Designing a minibinder against an IclR-like helix-turn-helix protein

Our target is an IclR-like helix-turn-helix domain-containing protein from Actinomycetes, possibly just one domain of the full protein.

Target sequence: MSLAECPPERRASLLLFGNRHKLELMAAFAQAEDGRVNLSDLAHEQGVPASVYYAPVNDLLRAGLVEKLPRQLPERRRWYRRSDSSVWPCVRALAVELSTIEVKAS

The site has a helical patch, with S51, V52, Y54 and A55, and beside it an arginine-rich loop, with R71, L73, P74, E75, R76 and R78. Nearby lie the target's strand residues K68 and Y80 and its loop residues M1, N19 and R20. Every structure and outcome here is a computed prediction, untested by experiment.

We start from this 67-residue binder: NKEKEIKRIKIEKKIDRLEWALMKAQYKLYEMKESGKASKEEIKKEVRKIRRLKKLIDIEFKLLMNV

Here is the predicted structure of the unmutated complex.
């Protein structure tokens, strides 16, 4: 898929963060009501395989911005939770601003 | 119970390793389809690997439920 065919948010994510999916993952964490995200659910919503979020979520874990939650069987899904950080209001504002920006296709 | 907790940890570590392998295989399949350069046989092989990994993960979850 060419850069011109990507959704504007993914083009912005690639250009600013070097990964097409990091912005939408960060936005999902910032916007989640209780700060919890499941990568498979997000992937389904976004029309991509969950595997695209593996590297970005690892970056967020290493940065201390999210944590991996223990499983609560019989639930098999892995959940992550955003940390309590001033980063998250900034991410919400950034996601709004970037959703209105036209990114040049050429 | 410490014995149950050690057993639980071992199974969870195996699930984590299998889930990582599944994610790699799914990403590889995604890239193959995006590029259009992969042969039909290469795609078929990766699909079979993904199915195998999903079955293995299911087995491990069933074991975990019985700890």
């Amino acid at each position: 898929m060419s850069l011109a065919e990507c959704p504007p948010e993914r083009r912005a994510s690639l250009l600013l963060f070097g990964n097409r999916h990091k912005l939408e993952l960060m936005a999902a964490f910032a916007q989640a009501e209780d700060g919890r995200v499941n990568l498979s659910d997000l992937a389904h919503e976004q029309g991509v395989p969950a595997s695209v979020y593996y590297a970005p979520v690892n970056d967020l874990l290493r940065a201390g911005l999210v944590e991996k939650l223990p499983r609560q069987l019989p639930e098999r899904r892995r959940w992550y939770r955003r940390s309590d950080s001033s980063v998250w209001p900034c991410v919400r504002a950034l996601a709004v601003e970037l959703s209105t920006i036209e990114v040049k296709a050429s | 119970n410490k014995e149950k907790e050690i057993k639980r940890i071992k199974i969870e570590k195996k699930i984590d390793r299998l889930e990582w392998a599944l994610m790699k295989a799914q990403y590889k399949l995604y890239e193959m389809k995006e590029s259009g350069k992969a042969s039909k046989e290469e795609i078929k092989k990766e699909v079979r690997k993904i199915r195998r990994l999903k079955k293995l993960i299911d087995i491990e979850f069933k074991l975990l439920m019985n700890v």

Its first helix sets D16 and E19 against the target's arginines and runs W20, M23 and Y27 along the helical patch. Its second meets the target's loop through D58, F61, L64 and M65. All changes are in the binder, and each design is built on and compared with the running best, initially this sequence.

We begin with I15→A, M23→N, F61→L and L64→R, which together are expected to reduce affinity sharply. M23 lay against the target's S51, F61 against R71, L73 and R76, and L64 against L73, while I15 grazed R71. The new design cannot be placed reliably, perhaps because so much nonpolar surface goes at once.

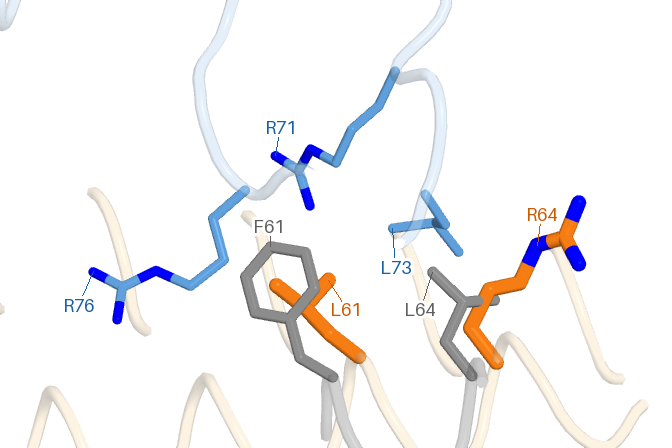
F61→L and L64→R beside the target's R71, L73 and R76, with old side chains in gray, new ones in orange and target residues in blue. Throughout, dashed lines are the polar contacts of just the one model drawn; the text follows the consensus of the predictions, so the two can differ.

Next come E34→R, D58→G, F61→P and M65→I, predicted to be very harmful. E34 hydrogen-bonded to the backbone of the target's M1, D58 paired with R76, and M65 covered L73 and P74. No convincing complex emerges. Glycine and proline both tend to destabilize helices, so the second helix itself may suffer.

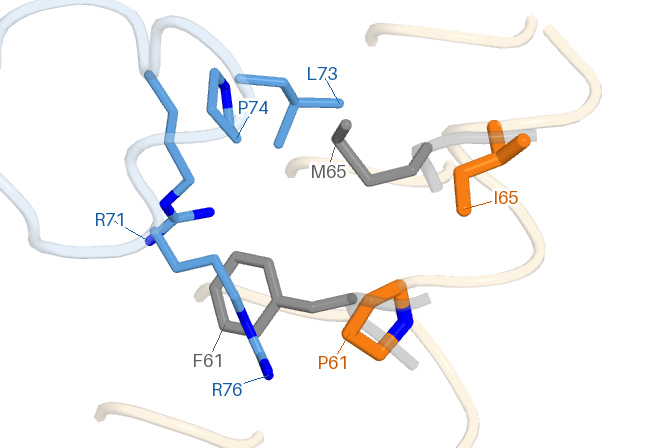
F61→P and M65→I near the target's R71, L73, P74 and R76.

Combining Y30→R, E34→F, F61→Q and L64→I is expected to reduce affinity greatly. The binding mode becomes uncertain. The design gives up the ring that rested on the target's P49 and the one that lay on its loop, though we cannot assign the loss to either.

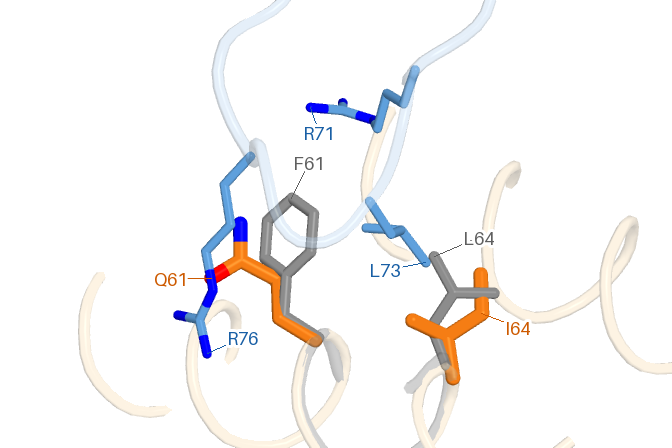
F61→Q and L64→I, overlaid on the earlier pose, with the target's R71, L73 and R76.

The pair I15→Y and Y27→N is predicted to be harmless. Y15 leans on the target's R71, but E19 and F61 lose their contacts with that arginine. N27 keeps S51, with a backbone hydrogen bond, and lets go of V52. Gains and losses may cancel, and we keep the starting sequence.

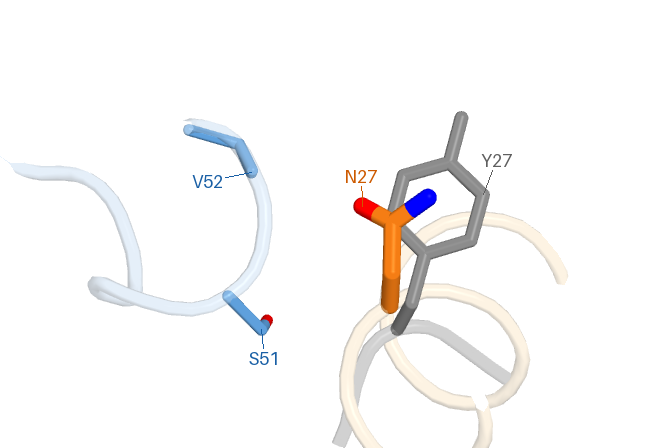
Y27→N beside the target's S51 and V52.

With Y27→R and L64→K, affinity is expected to stay about level. R27 only brushes the target's S51 and V52, while K64 still lies on L73, presumably through its hydrocarbon stem. The binder's E12 gains salt bridges to R71 and R78, and F61 slips off L73. Neither change is kept.

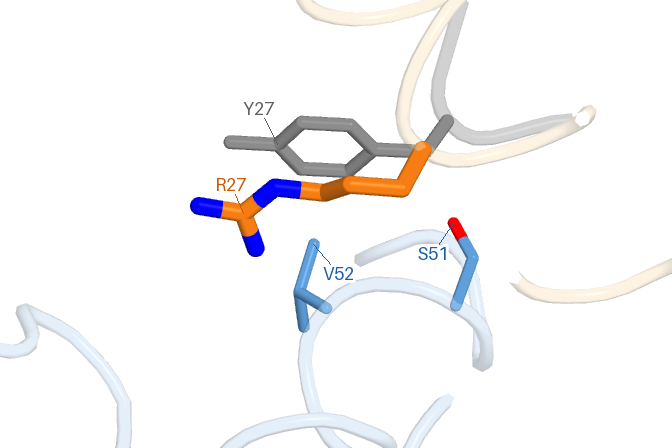
Y27→R beside the target's S51 and V52.

A design with E34→D and F61→L is predicted to be harmful. Aspartate has less reach than the glutamate that met the target's M1, and leucine lacks the flat face that spanned R71, L73 and R76. Either could matter, and there is no dependable pose to tell us.

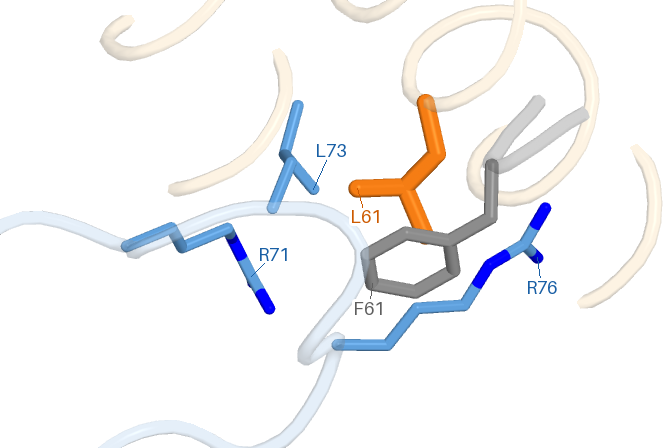
F61→L with the target's R71, L73 and R76.

Now take E19→L, E34→Q, F61→M and L64→F, where affinity is expected to fall steeply. Leucine cannot form E19's salt bridge to the target's R71, and position 61 loses its ring again. The complex is too uncertain to show new contacts.

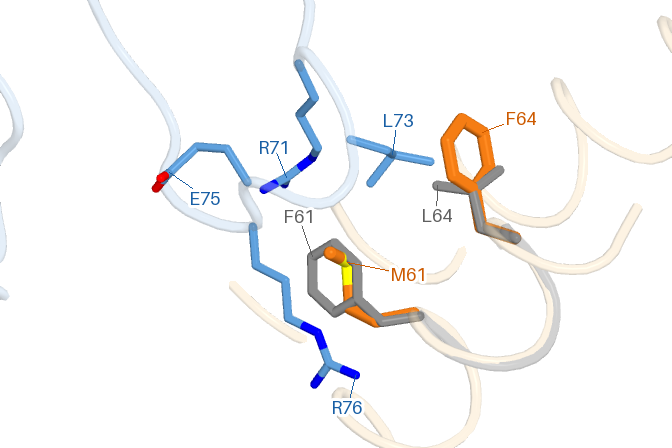
F61→M and L64→F, overlaid on the earlier pose, with the target's R71, L73, E75 and R76.

The set D16→E, E19→H, Y27→A and M65→V is predicted to be strongly harmful, and yields no reliable placement. It alters both acids that paired with the target's R71 and shrinks the side chains on V52 and P74. So a design can fare badly even with F61 intact.

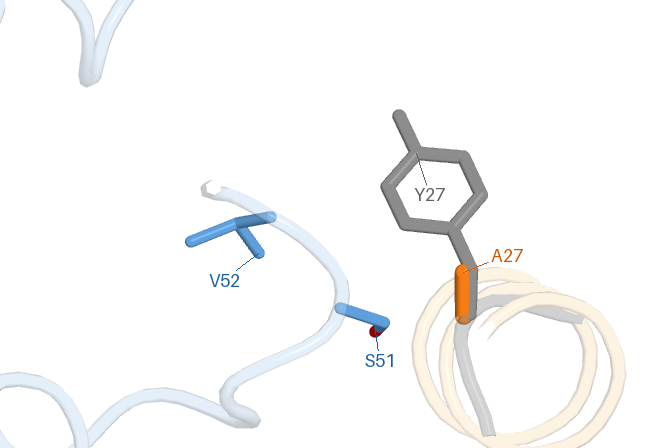
Y27→A, overlaid on the earlier pose, with the target's S51 and V52.

Trying W20→A with F61→W is predicted to be harmless. W20 stacked against the target's Y54 and hydrogen-bonded to it, whereas alanine scarcely reaches it. W61 covers the same R71, L73 and R76 as phenylalanine did, suggesting that another aromatic ring suits this spot. The running best stays as it is.

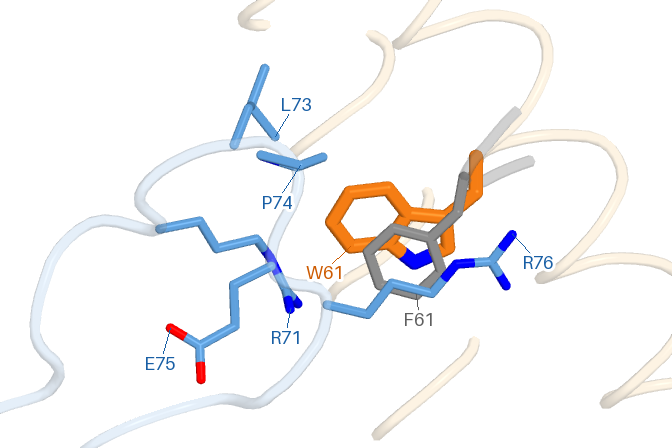
F61→W among the target's R71, L73, P74, E75 and R76.

Pairing W20→A with L56→K is expected to enhance affinity. A20 sits against the target's Y54 without the old hydrogen bond, and position 56, on the second helix, makes no lasting target contact before or after. The contacts do not explain the gain. Both changes go into the new running best.

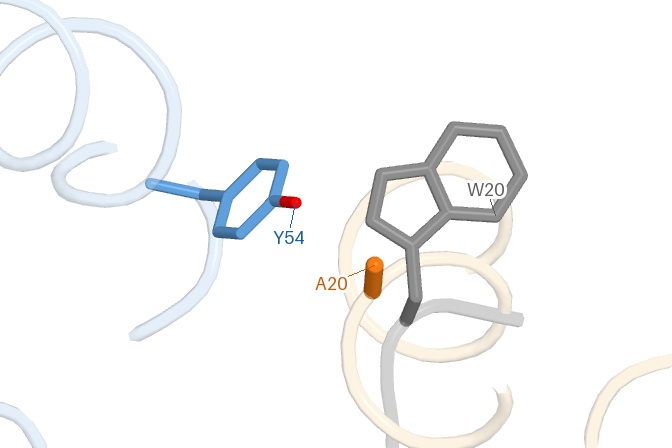
W20→A beside the target's Y54.

On that background, I57→F and F61→W are predicted to be helpful. F57 reaches the target's R76, which isoleucine did not, and W61 adds E75 to R71, L73 and R76. Aromatic faces pack well against arginine's flat, charged end, which may be the benefit. The binder also shifts: its M23 and Y27 leave the target's S51, its Q26 meets Y54, and its E19 gains a salt bridge to R78. We carry both changes forward.

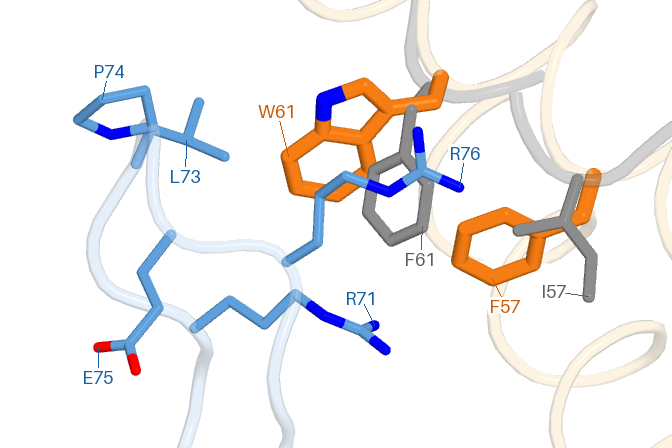
I57→F and F61→W with the target's R71, L73, P74, E75 and R76.

With F57→L and D58→P, affinity is expected to drop substantially. Both positions lose the target's R76, one its packing and the other its salt bridge, and proline may distort the helix. The binder's first helix slides back toward S51, giving up the links from E19 to R78 and from Q26 to Y54.

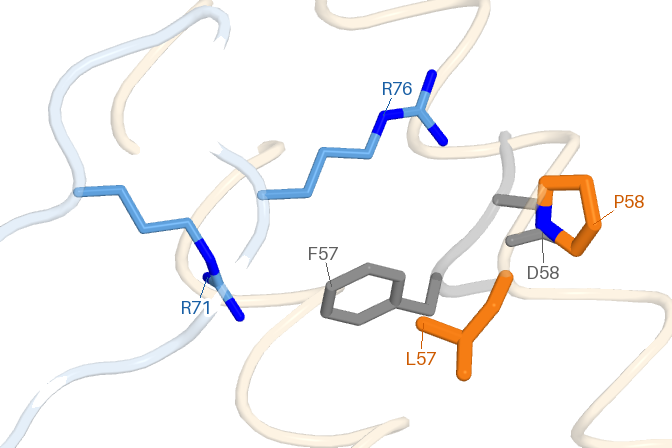
F57→L and D58→P near the target's R71 and R76.

The combination I15→L, M23→I, E34→Q and F57→W is predicted to be highly harmful. In the running best, M23 lies on the target's Y54 and F57 on R76, while I15 and E34 make only glancing contacts. Branched isoleucine or bulky tryptophan might fit poorly, but without a trustworthy pose that is a guess.

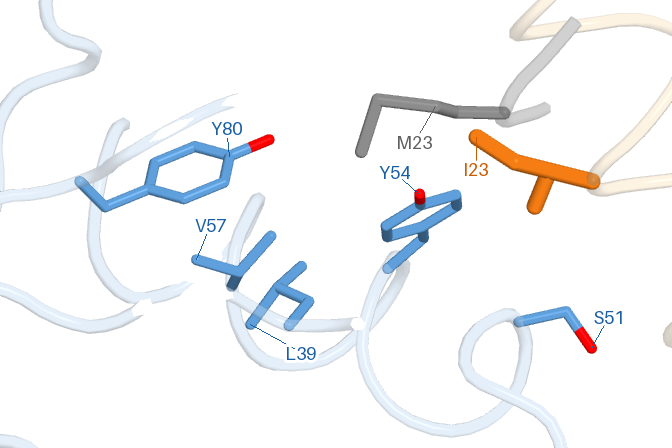
M23→I among the target's L39, S51, Y54, V57 and Y80.

Then E19→N and F57→Y are expected to reduce affinity considerably. Neutral N19 in the binder loses the salt bridges to the target's R71 and R78, and Y57 hardly reaches R76. The pose moves toward S51, and the binder's Q26 and Y27 come off Y54. The lost charge is a plausible cause, though the added hydroxyl could contribute.

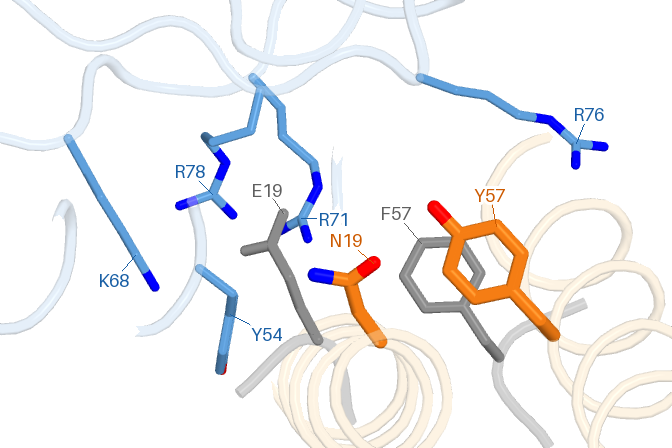
E19→N and F57→Y with the target's Y54, K68, R71, R76 and R78.

Changing D16→I and Y27→A is predicted to do major harm, leaving no credible complex. D16 paired with the target's R78. Y27, since the shift, has hydrogen-bonded to the target's N19 and covered V52, Y54 and A55. Isoleucine has no charge and alanine little reach, so two anchors probably go together.

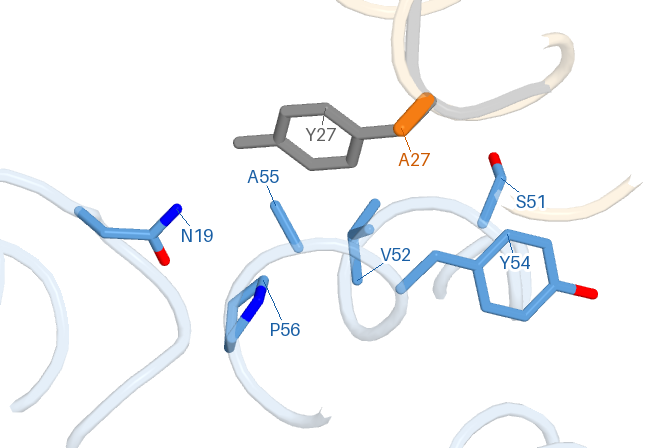
Y27→A, overlaid on the earlier pose, with the target's N19, S51, V52, Y54, A55 and P56.

For E19→Y with L64→V, a large reduction in affinity is expected. Tyrosine cannot supply the charge that held the target's R71 and R78, and valine is shorter than the leucine on L73. Once more, the binder finds no well-defined position.

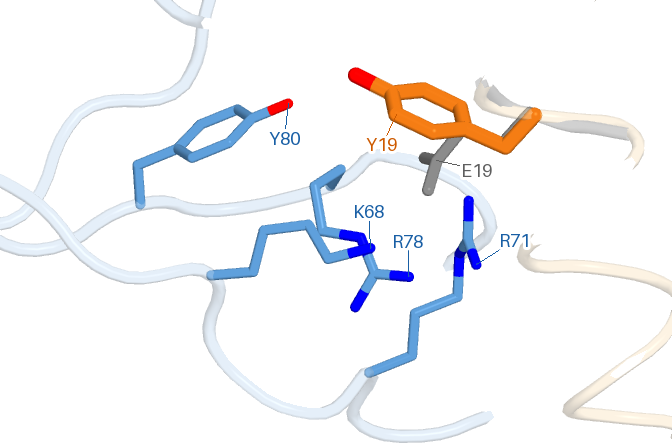
E19→Y, overlaid on the earlier pose, with the target's K68, R71, R78 and Y80.

The changes I9→A, I43→V, K56→L and F57→I are predicted to be very harmful. Of these positions, only 57 had a steady target contact, and isoleucine loses that hold on R76. The binder returns toward the target's S51, and its E19 releases R78. This fits a role for F57 in setting the pose, although the other three could affect the fold.

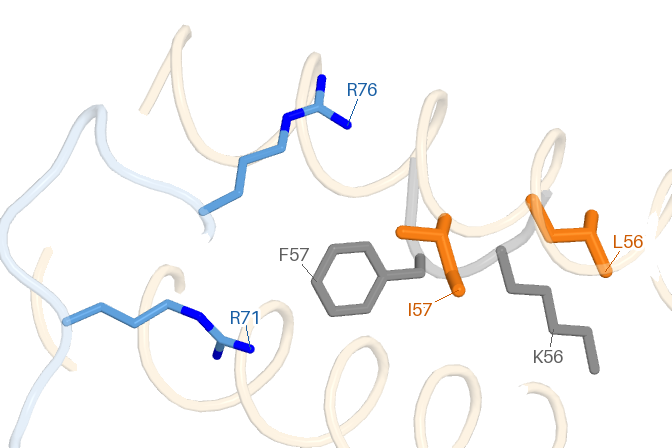
K56→L and F57→I with the target's R71 and R76.

Together, A20→N, L22→Y, M23→Q and Q26→S are expected to enhance affinity. A20 had lost steady contact with the target, and N20 now hydrogen-bonds to its K68. Q23 keeps methionine's packing on the target's Y54 and adds a hydrogen bond to Y80. S26 stays against Y54, and Y22 just grazes it. The amides may help by finding polar partners on the strands, though no change is tested alone. All four are kept.

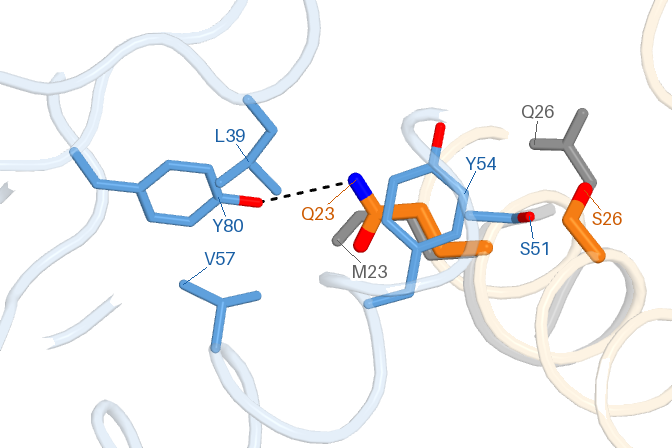
M23→Q and Q26→S among the target's L39, S51, Y54, V57 and Y80.

That design is the best overall, with a confidently modelled interface and predicted binding far better than at the start. It carries W20→N, L22→Y, M23→Q, Q26→S, L56→K, I57→F and F61→W.

Final sequence: NKEKEIKRIKIEKKIDRLENAYQKASYKLYEMKESGKASKEEIKKEVRKIRRLKKKFDIEWKLLMNV

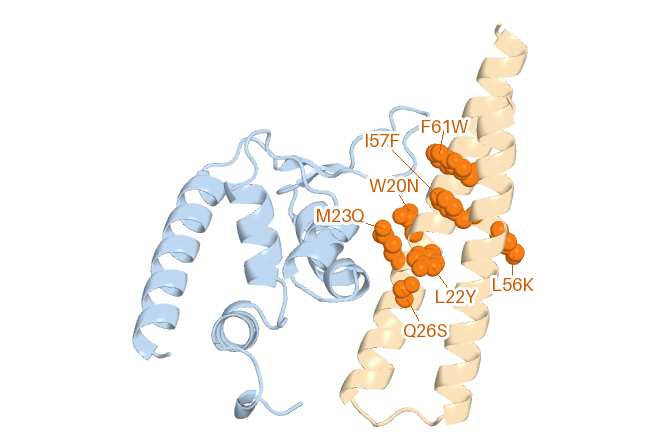
The whole final complex, with the target in pale blue, the binder in pale orange and side chains that differ from the start as orange spheres.

So what does this target want? At its loop, the predictions favor acids at binder positions 16, 19 and 58, paired with R71, R76 and R78. They favor phenylalanine at 57 and an aromatic ring at 61 lying against the arginines, with L64 and M65 covering the target's L73 and P74. Toward the helical patch and strands, the favored binder has amides at 20 and 23 for K68 and Y80, S26 against Y54, and tyrosines at 27 and 30 over V52. Its E34 pairs with the target's R20.

The predictions argue against removing the charge at 19, dropping the ring at 61, replacing F57 even with another aromatic, or putting proline in the second helix. Those changes always came with others, so these cautions are inferences from repeated patterns.